Sequence edits in a nanobody modelled against a Rhizobium CheY-like protein

The target is a response regulator CheY-like domain-containing protein from Rhizobium, possibly represented here by a single domain. Its site comprises a helix of mixed acidic, polar and hydrophobic residues, together with nearby strands and loops.

Target sequence: MKSLNPVAGKTILIIGESGFLSNEAKRALIRRQASIAGPVVVSSAMERLSEGLEFEAVIIDIRISDQAMLWLNDWLETRRIPFVFAHHQQSQAPPGGFVLSGRSSDIDAVAAALFGPDASYYH

Starting nanobody, numbered sequentially along the chain: QLQLVESGGGLVQAGGSLRLSCTASGSLFLMGWFRQGPGKEREFVAVIRLSDGATYYVDSVKGRFTISRDNAKNTLYLQMNSLKSEDTAVYYCAAIQLSGGRFYTYWGKGTRVTVSS

A model of the two together, with the target as the first chain:
Amino acid sequence: MKSLNPVAGKTILIIGESGFLSNEAKRALIRRQASIAGPVVVSSAMERLSEGLEFEAVIIDIRISDQAMLWLNDWLETRRIPFVFAHHQQSQAPPGGFVLSGRSSDIDAVAAALFGPDASYYH
Amino acid sequence: QLQLVESGGGLVQAGGSLRLSCTASGSLFLMGWFRQGPGKEREFVAVIRLSDGATYYVDSVKGRFTISRDNAKNTLYLQMNSLKSEDTAVYYCAAIQLSGGRFYTYWGKGTRVTVSS
């Protein structure tokens, strides 16, 4: 399919705690021609978002506080910025978010959610 | 799909109390309250995680507002005590549904709270 690399040329902001973006996941995104902004922790992200940081999509660590999750959800949806919540491995039930790993299937799922034909559905 | 219906807003004198309600059916991950004062951006007020009842509040309402959930009635509450004029706003109920590994965000239409001095 001719549009199979939806993250190519896109800058993706990563918001999360230490270790959220593994080297393997970072390389998998870079191999798909994406640029990475961050990673930044939530407190820095809230200020830097206000400063006009440039990016086309956001991947957010699901381990952030419930307050931050609601705030980021509202801020990003209001501005129609694509985003997903993710984690390094699947969590307890109910499991949330996408898996941010070096596996192609996991990264392809993230890419489709951010920029695929049904991207607006995943918000 | 999911509908959030707020109620309980109104006019109250400073120092008074109101209780807001928000009905929402379905399996939800988080519920919370936001508010938007005149000429201001919408701001976070409080959140409750439905799995364990953990809560969190913005500093300006801590000790005055209490968020709670009645699971039997599918109703979220915001008990607002010691109201101040700066609490005047439209209050919005919000919910995050987690389904199939995906997050879905829903907003109510809001209920107006006016605090007179």

All structures and outcomes are computed, and none has been confirmed by experiment. Each mutant is made from the template, the best design so far, and compared with it.

The L30G variant is predicted to bind the target worse and is dropped. Glycine removes a hydrophobic side chain from the binder's first binding loop and allows more backbone motion. Neither the starting design nor the mutant can be placed reliably on the target, so contacts cannot explain the loss.

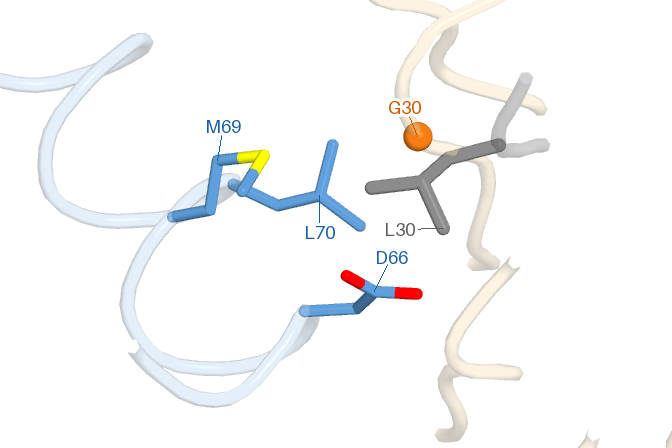
L30G is shown with the old side chain in gray, the new residue in orange and target D66, M69 and L70 in blue. These views use one predicted model apiece and draw its polar contacts as dashes; a bond that most other predictions lack is treated as absent in the text.

In mutant V47Y, predicted binding is diminished. A compact side chain in the framework just before the second binding loop becomes a bulky aromatic one. Crowding is possible, but the placement is uncertain both before and after the edit.

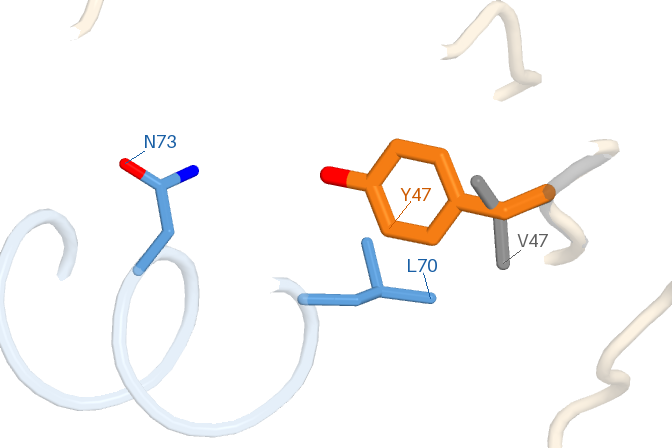
V47Y with target L70 and N73, the old binder superimposed on the new pose.

L98K with T105D appears to impair modelled binding. Both edits put charge into the third binding loop. The binder still has no dependable position, and the effects of the two edits cannot be separated here.

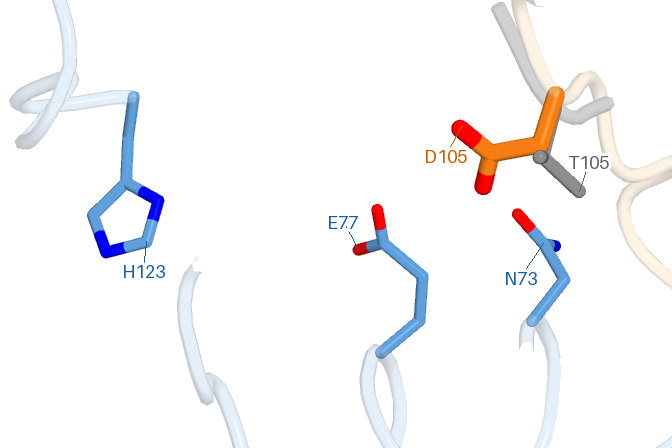
T105D with target N73, E77 and H123.

The next edit is A54S. Predicted affinity improves, and this mutant becomes the template. The binder now takes a defined position, with S54 in its second binding loop grazing target D66. A hydroxyl may suit this acidic neighbour better than a methyl group does, although so faint a contact hardly explains the gain.

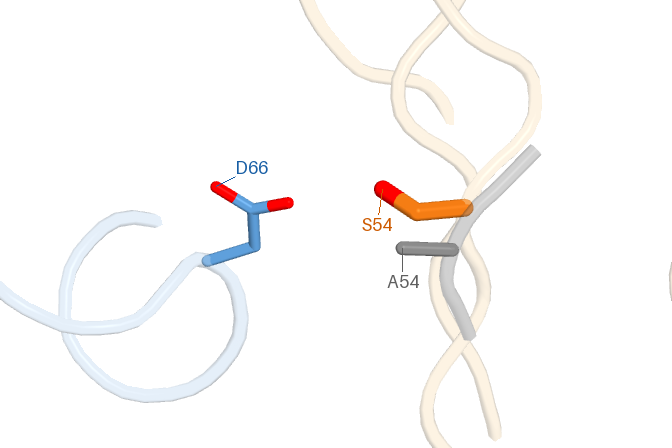
A54S with target D66.

Incorporating T105D alone is expected to reduce affinity sharply. In the template, T105 forms a hydrogen bond to target N73 and a backbone hydrogen bond to target E77, whereas the mutant has no reliable placement. Aspartate probably meets repulsion from this stretch of the target helix, which carries both D74 and E77.

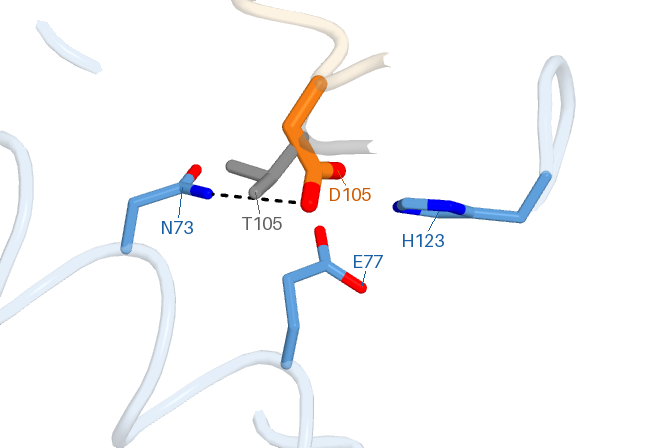
The single edit T105D with target N73, E77 and H123.

If the binder is given V47E and Y104H, it is predicted to bind far worse. V47 rests against target D66 and L70, while Y104 only brushes target E77 and Y122. After the edits, the binder's position is unresolved. Placing glutamate against an acid and a leucine is a plausible cause, but Y104H may also contribute.

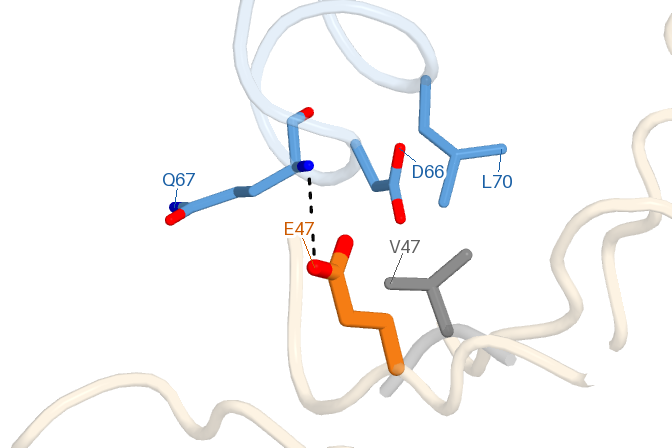
V47E with target D66, Q67 and L70.

The R102K variant has weaker predicted binding and is set aside. R102, in the third binding loop, lies against target F98 and A113 and donates a hydrogen bond to the backbone of target D118. Lysine keeps the charge, yet the mutant cannot be placed with confidence. This suggests that arginine's flat, hydrogen-bonding guanidinium group matters beyond its charge.

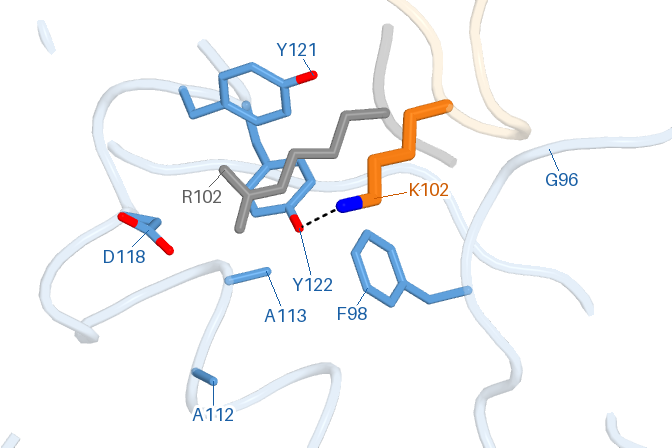
R102K with target residues including F98, A113 and D118.

In the mutant carrying F103N and Y104I, predicted binding is greatly diminished. F103 sits against target I62 and F85, a hydrophobic patch that a small polar asparagine would be expected to cover poorly. Y104 has only marginal contacts to lose, but the mutant yields no trustworthy arrangement and neither edit is isolated.

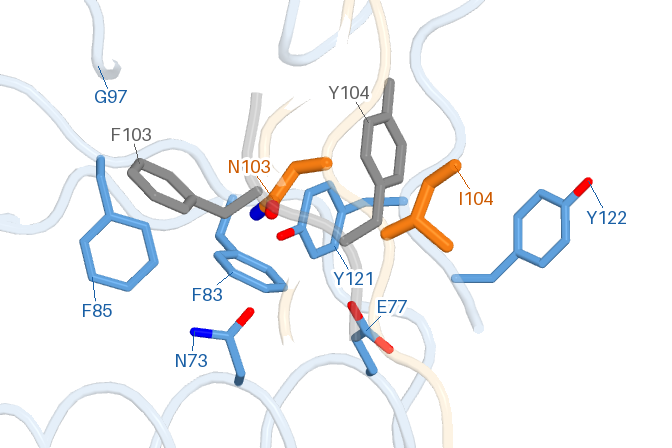
F103N and Y104I superimposed on the earlier design's pose, with target residues including E77, F85 and Y122.

Y104A appears to weaken modelled binding, and the binder's placement becomes uncertain. The light contact of Y104 with target E77 and Y122 does not readily account for this. The ring may help to shape the third binding loop in a way that alanine cannot.

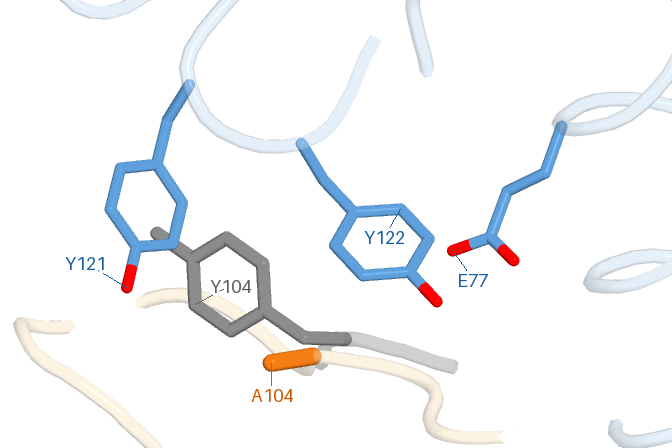
Y104A with target E77, Y121 and Y122.

The next mutant combines L98Y and T105Y. Predicted affinity improves greatly, and both edits join A54S in the template. The binder shifts on the target. Where L98 lay against target P95 and G96, Y98 only skims P94. Y105 gives up threonine's hydrogen bonds, instead spreading over target N73, D74 and E77 and hydrogen bonding to D74.

Elsewhere, binder F34 gains contact with target W71 and D74, and binder R42 with D74. Binder F29 leaves target M69, and binder W107 leaves D74. Tyrosine at 105 plausibly suits the acidic helix by offering a broad surface and an uncharged hydrogen bond donor, although the gain belongs to the two edits together.

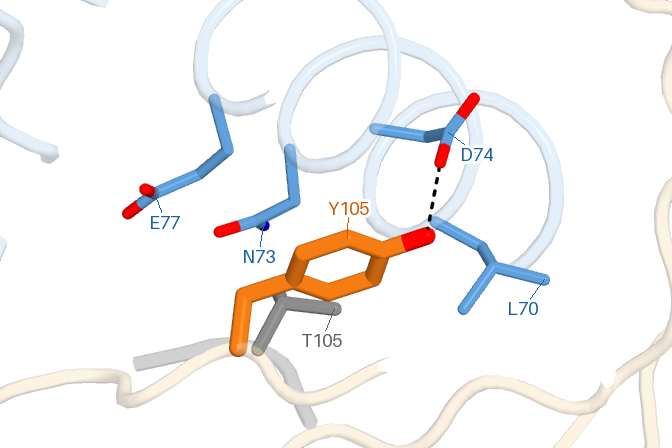
T105Y with target L70, N73, D74 and E77.

Incorporating G101R and R102L is expected to reduce affinity. G101 lightly touches the target loop from P94 to G97, whereas R101 lies against G97 and F98 and forms a backbone-to-backbone hydrogen bond with G97. In this template, R102 contacts target G96, F98 and Y122 and hydrogen bonds to the G96 backbone, but L102 retains only F98. Binder F29, Y98 and F103 gain contact with target M69, P95 and G96, respectively. The losses at 102 may outweigh all these additions, or the loop may need glycine's flexibility.

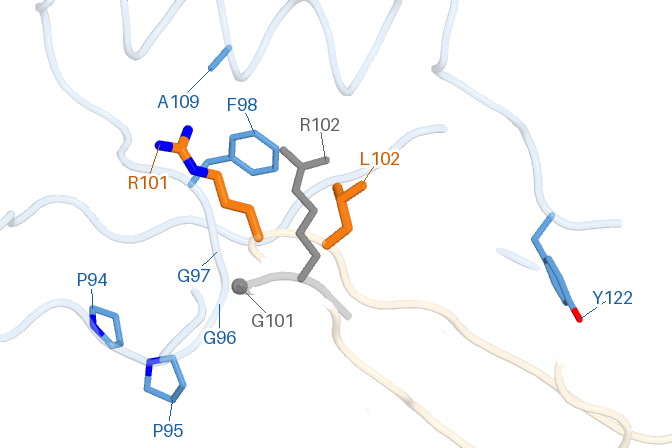
G101R and R102L with target residues including G96, G97, F98 and Y122.

If the binder is given Y105S, it is predicted to bind much worse. Serine hydrogen bonds to target N73 and E77, but packs only against N73 and loses the bond to D74. Binder R102 also loses its packing with target G96, and binder W107 with target T78, while binder F29 regains target M69. Hydrogen bonds from a small side chain apparently cannot replace tyrosine's coverage of the helix and its reach to D74.

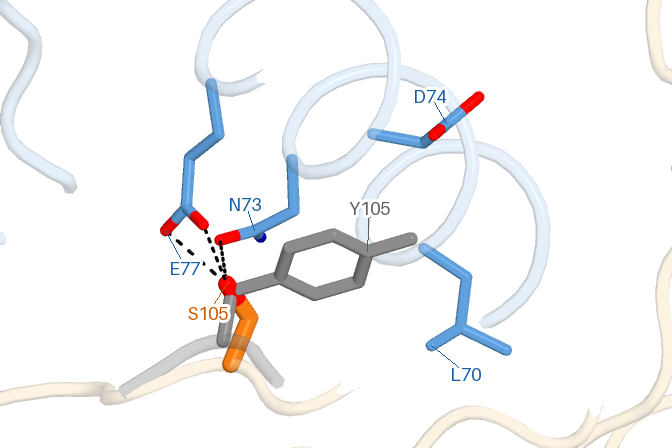
Y105S with target L70, N73, D74 and E77.

R102V with Y105H appears to impair modelled binding severely. V102 contacts target F98, Y122 and H123 but cannot supply arginine's hydrogen bond to the G96 backbone. H105 covers the same helix residues as tyrosine without bonding to target D74. Since much of the packing survives, the missing hydrogen bonds are a likely cause, with each edit's share unknown.

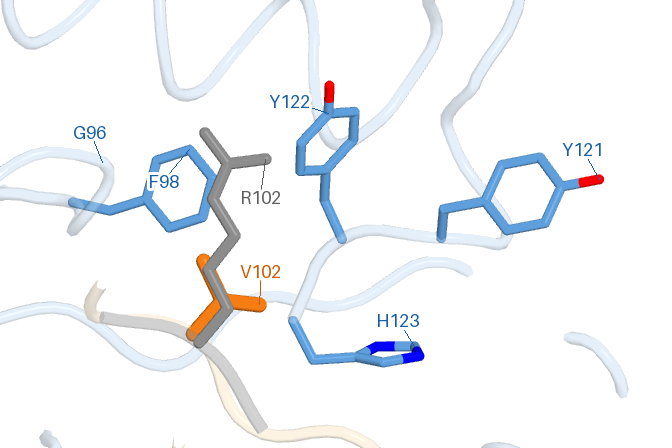
R102V with target G96, F98, Y121, Y122 and H123.

In the mutant carrying R102Y and Y105E, predicted binding is strongly diminished, and no reliable placement remains. The first edit removes the guanidinium group that reaches target G96, and the second swaps a ring lying on target D74 and E77 for a negative charge. Repulsion would agree with the T105D result, though R102Y may add to the loss.

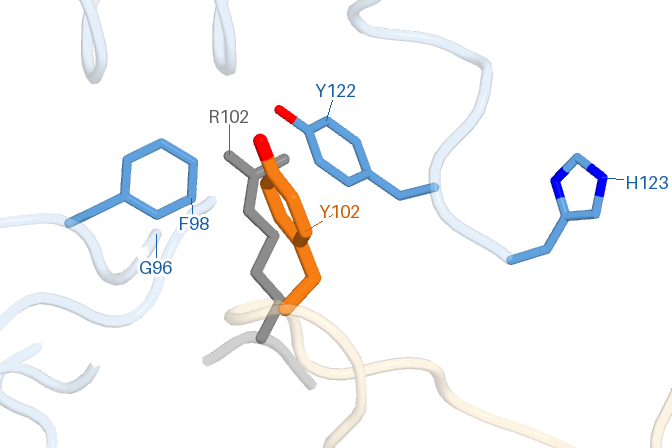
R102Y with target G96, F98, Y122 and H123.

The next edit is G32N. Predicted affinity worsens greatly, and the binder's position becomes unclear. G32, just after the first binding loop, lies at the edge of contact with target L70. There may be too little room for asparagine, whose polar amide is also a poor partner for leucine.

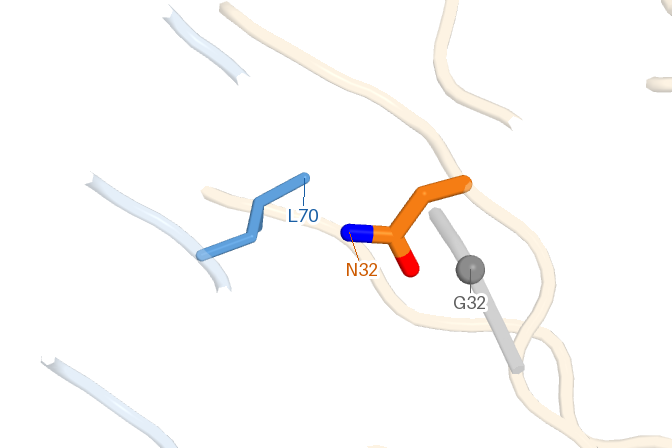
G32N with target L70.

Incorporating F103S is expected to reduce affinity steeply. F103 nestles against target I62, M69 and F85, whereas serine scarcely reaches F85. Binder F29 gains contact with target M69, and binder R102 no longer packs against target G96. This single edit supports the inference that the hydrophobic patch needs a large nonpolar partner, consistent with the earlier mutant containing F103N.

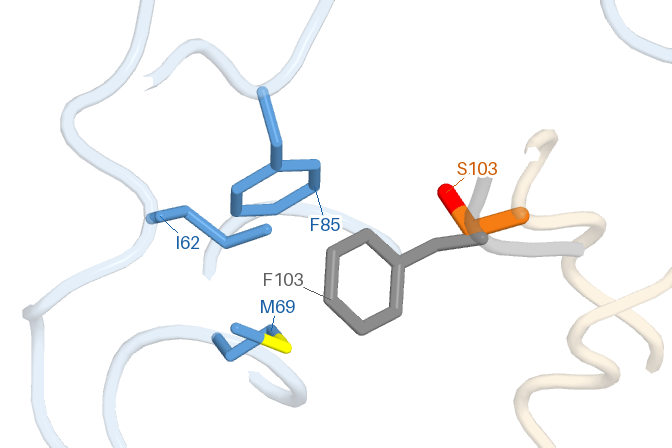
F103S with target I62, M69 and F85.

The best design overall carries A54S, L98Y and T105Y. It is predicted to bind far better than the starting nanobody, and its interface is modelled with confidence.

Final sequence: QLQLVESGGGLVQAGGSLRLSCTASGSLFLMGWFRQGPGKEREFVAVIRLSDGSTYYVDSVKGRFTISRDNAKNTLYLQMNSLKSEDTAVYYCAAIQYSGGRFYYYWGKGTRVTVSS

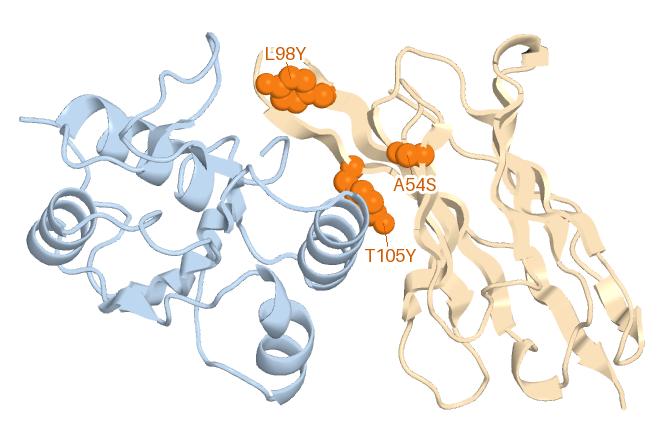
The whole final complex, with the target in pale blue, the binder in pale orange and side chains that differ from the start as orange spheres.

The predictions favor a binder whose third binding loop combines broad packing with well-placed hydrogen bonds. They favor tyrosine at 105 to cover target N73, D74 and E77 and bond to D74, and phenylalanine at 103 to cover target I62, M69 and F85. At 102 they favor arginine, which lies against target F98 and Y122 while bonding to the G96 backbone. Binder Y104, beside target Y122, is preferred to alanine. Binder S54 helps despite little contact, and the separate value of binder Y98 is unknown.

The rest of the modelled interface follows the helix. Hydrophobic binder residues L30, F34, F44, V47 and I96 cover the area around target M69, L70 and W71, and binder W107 rests on target E77 and T78. Binder R42 and R49 form salt bridges with target D74 and D66, respectively, and binder Y56 hydrogen bonds to target Q67, although most of these positions are untested by edits. The predictions argue against acidic residues facing the helix, small polar residues at 103 or 105, and replacing R102, even with lysine. They also favor keeping leucine at 30, a compact hydrophobic side chain at 47 and glycine at 32.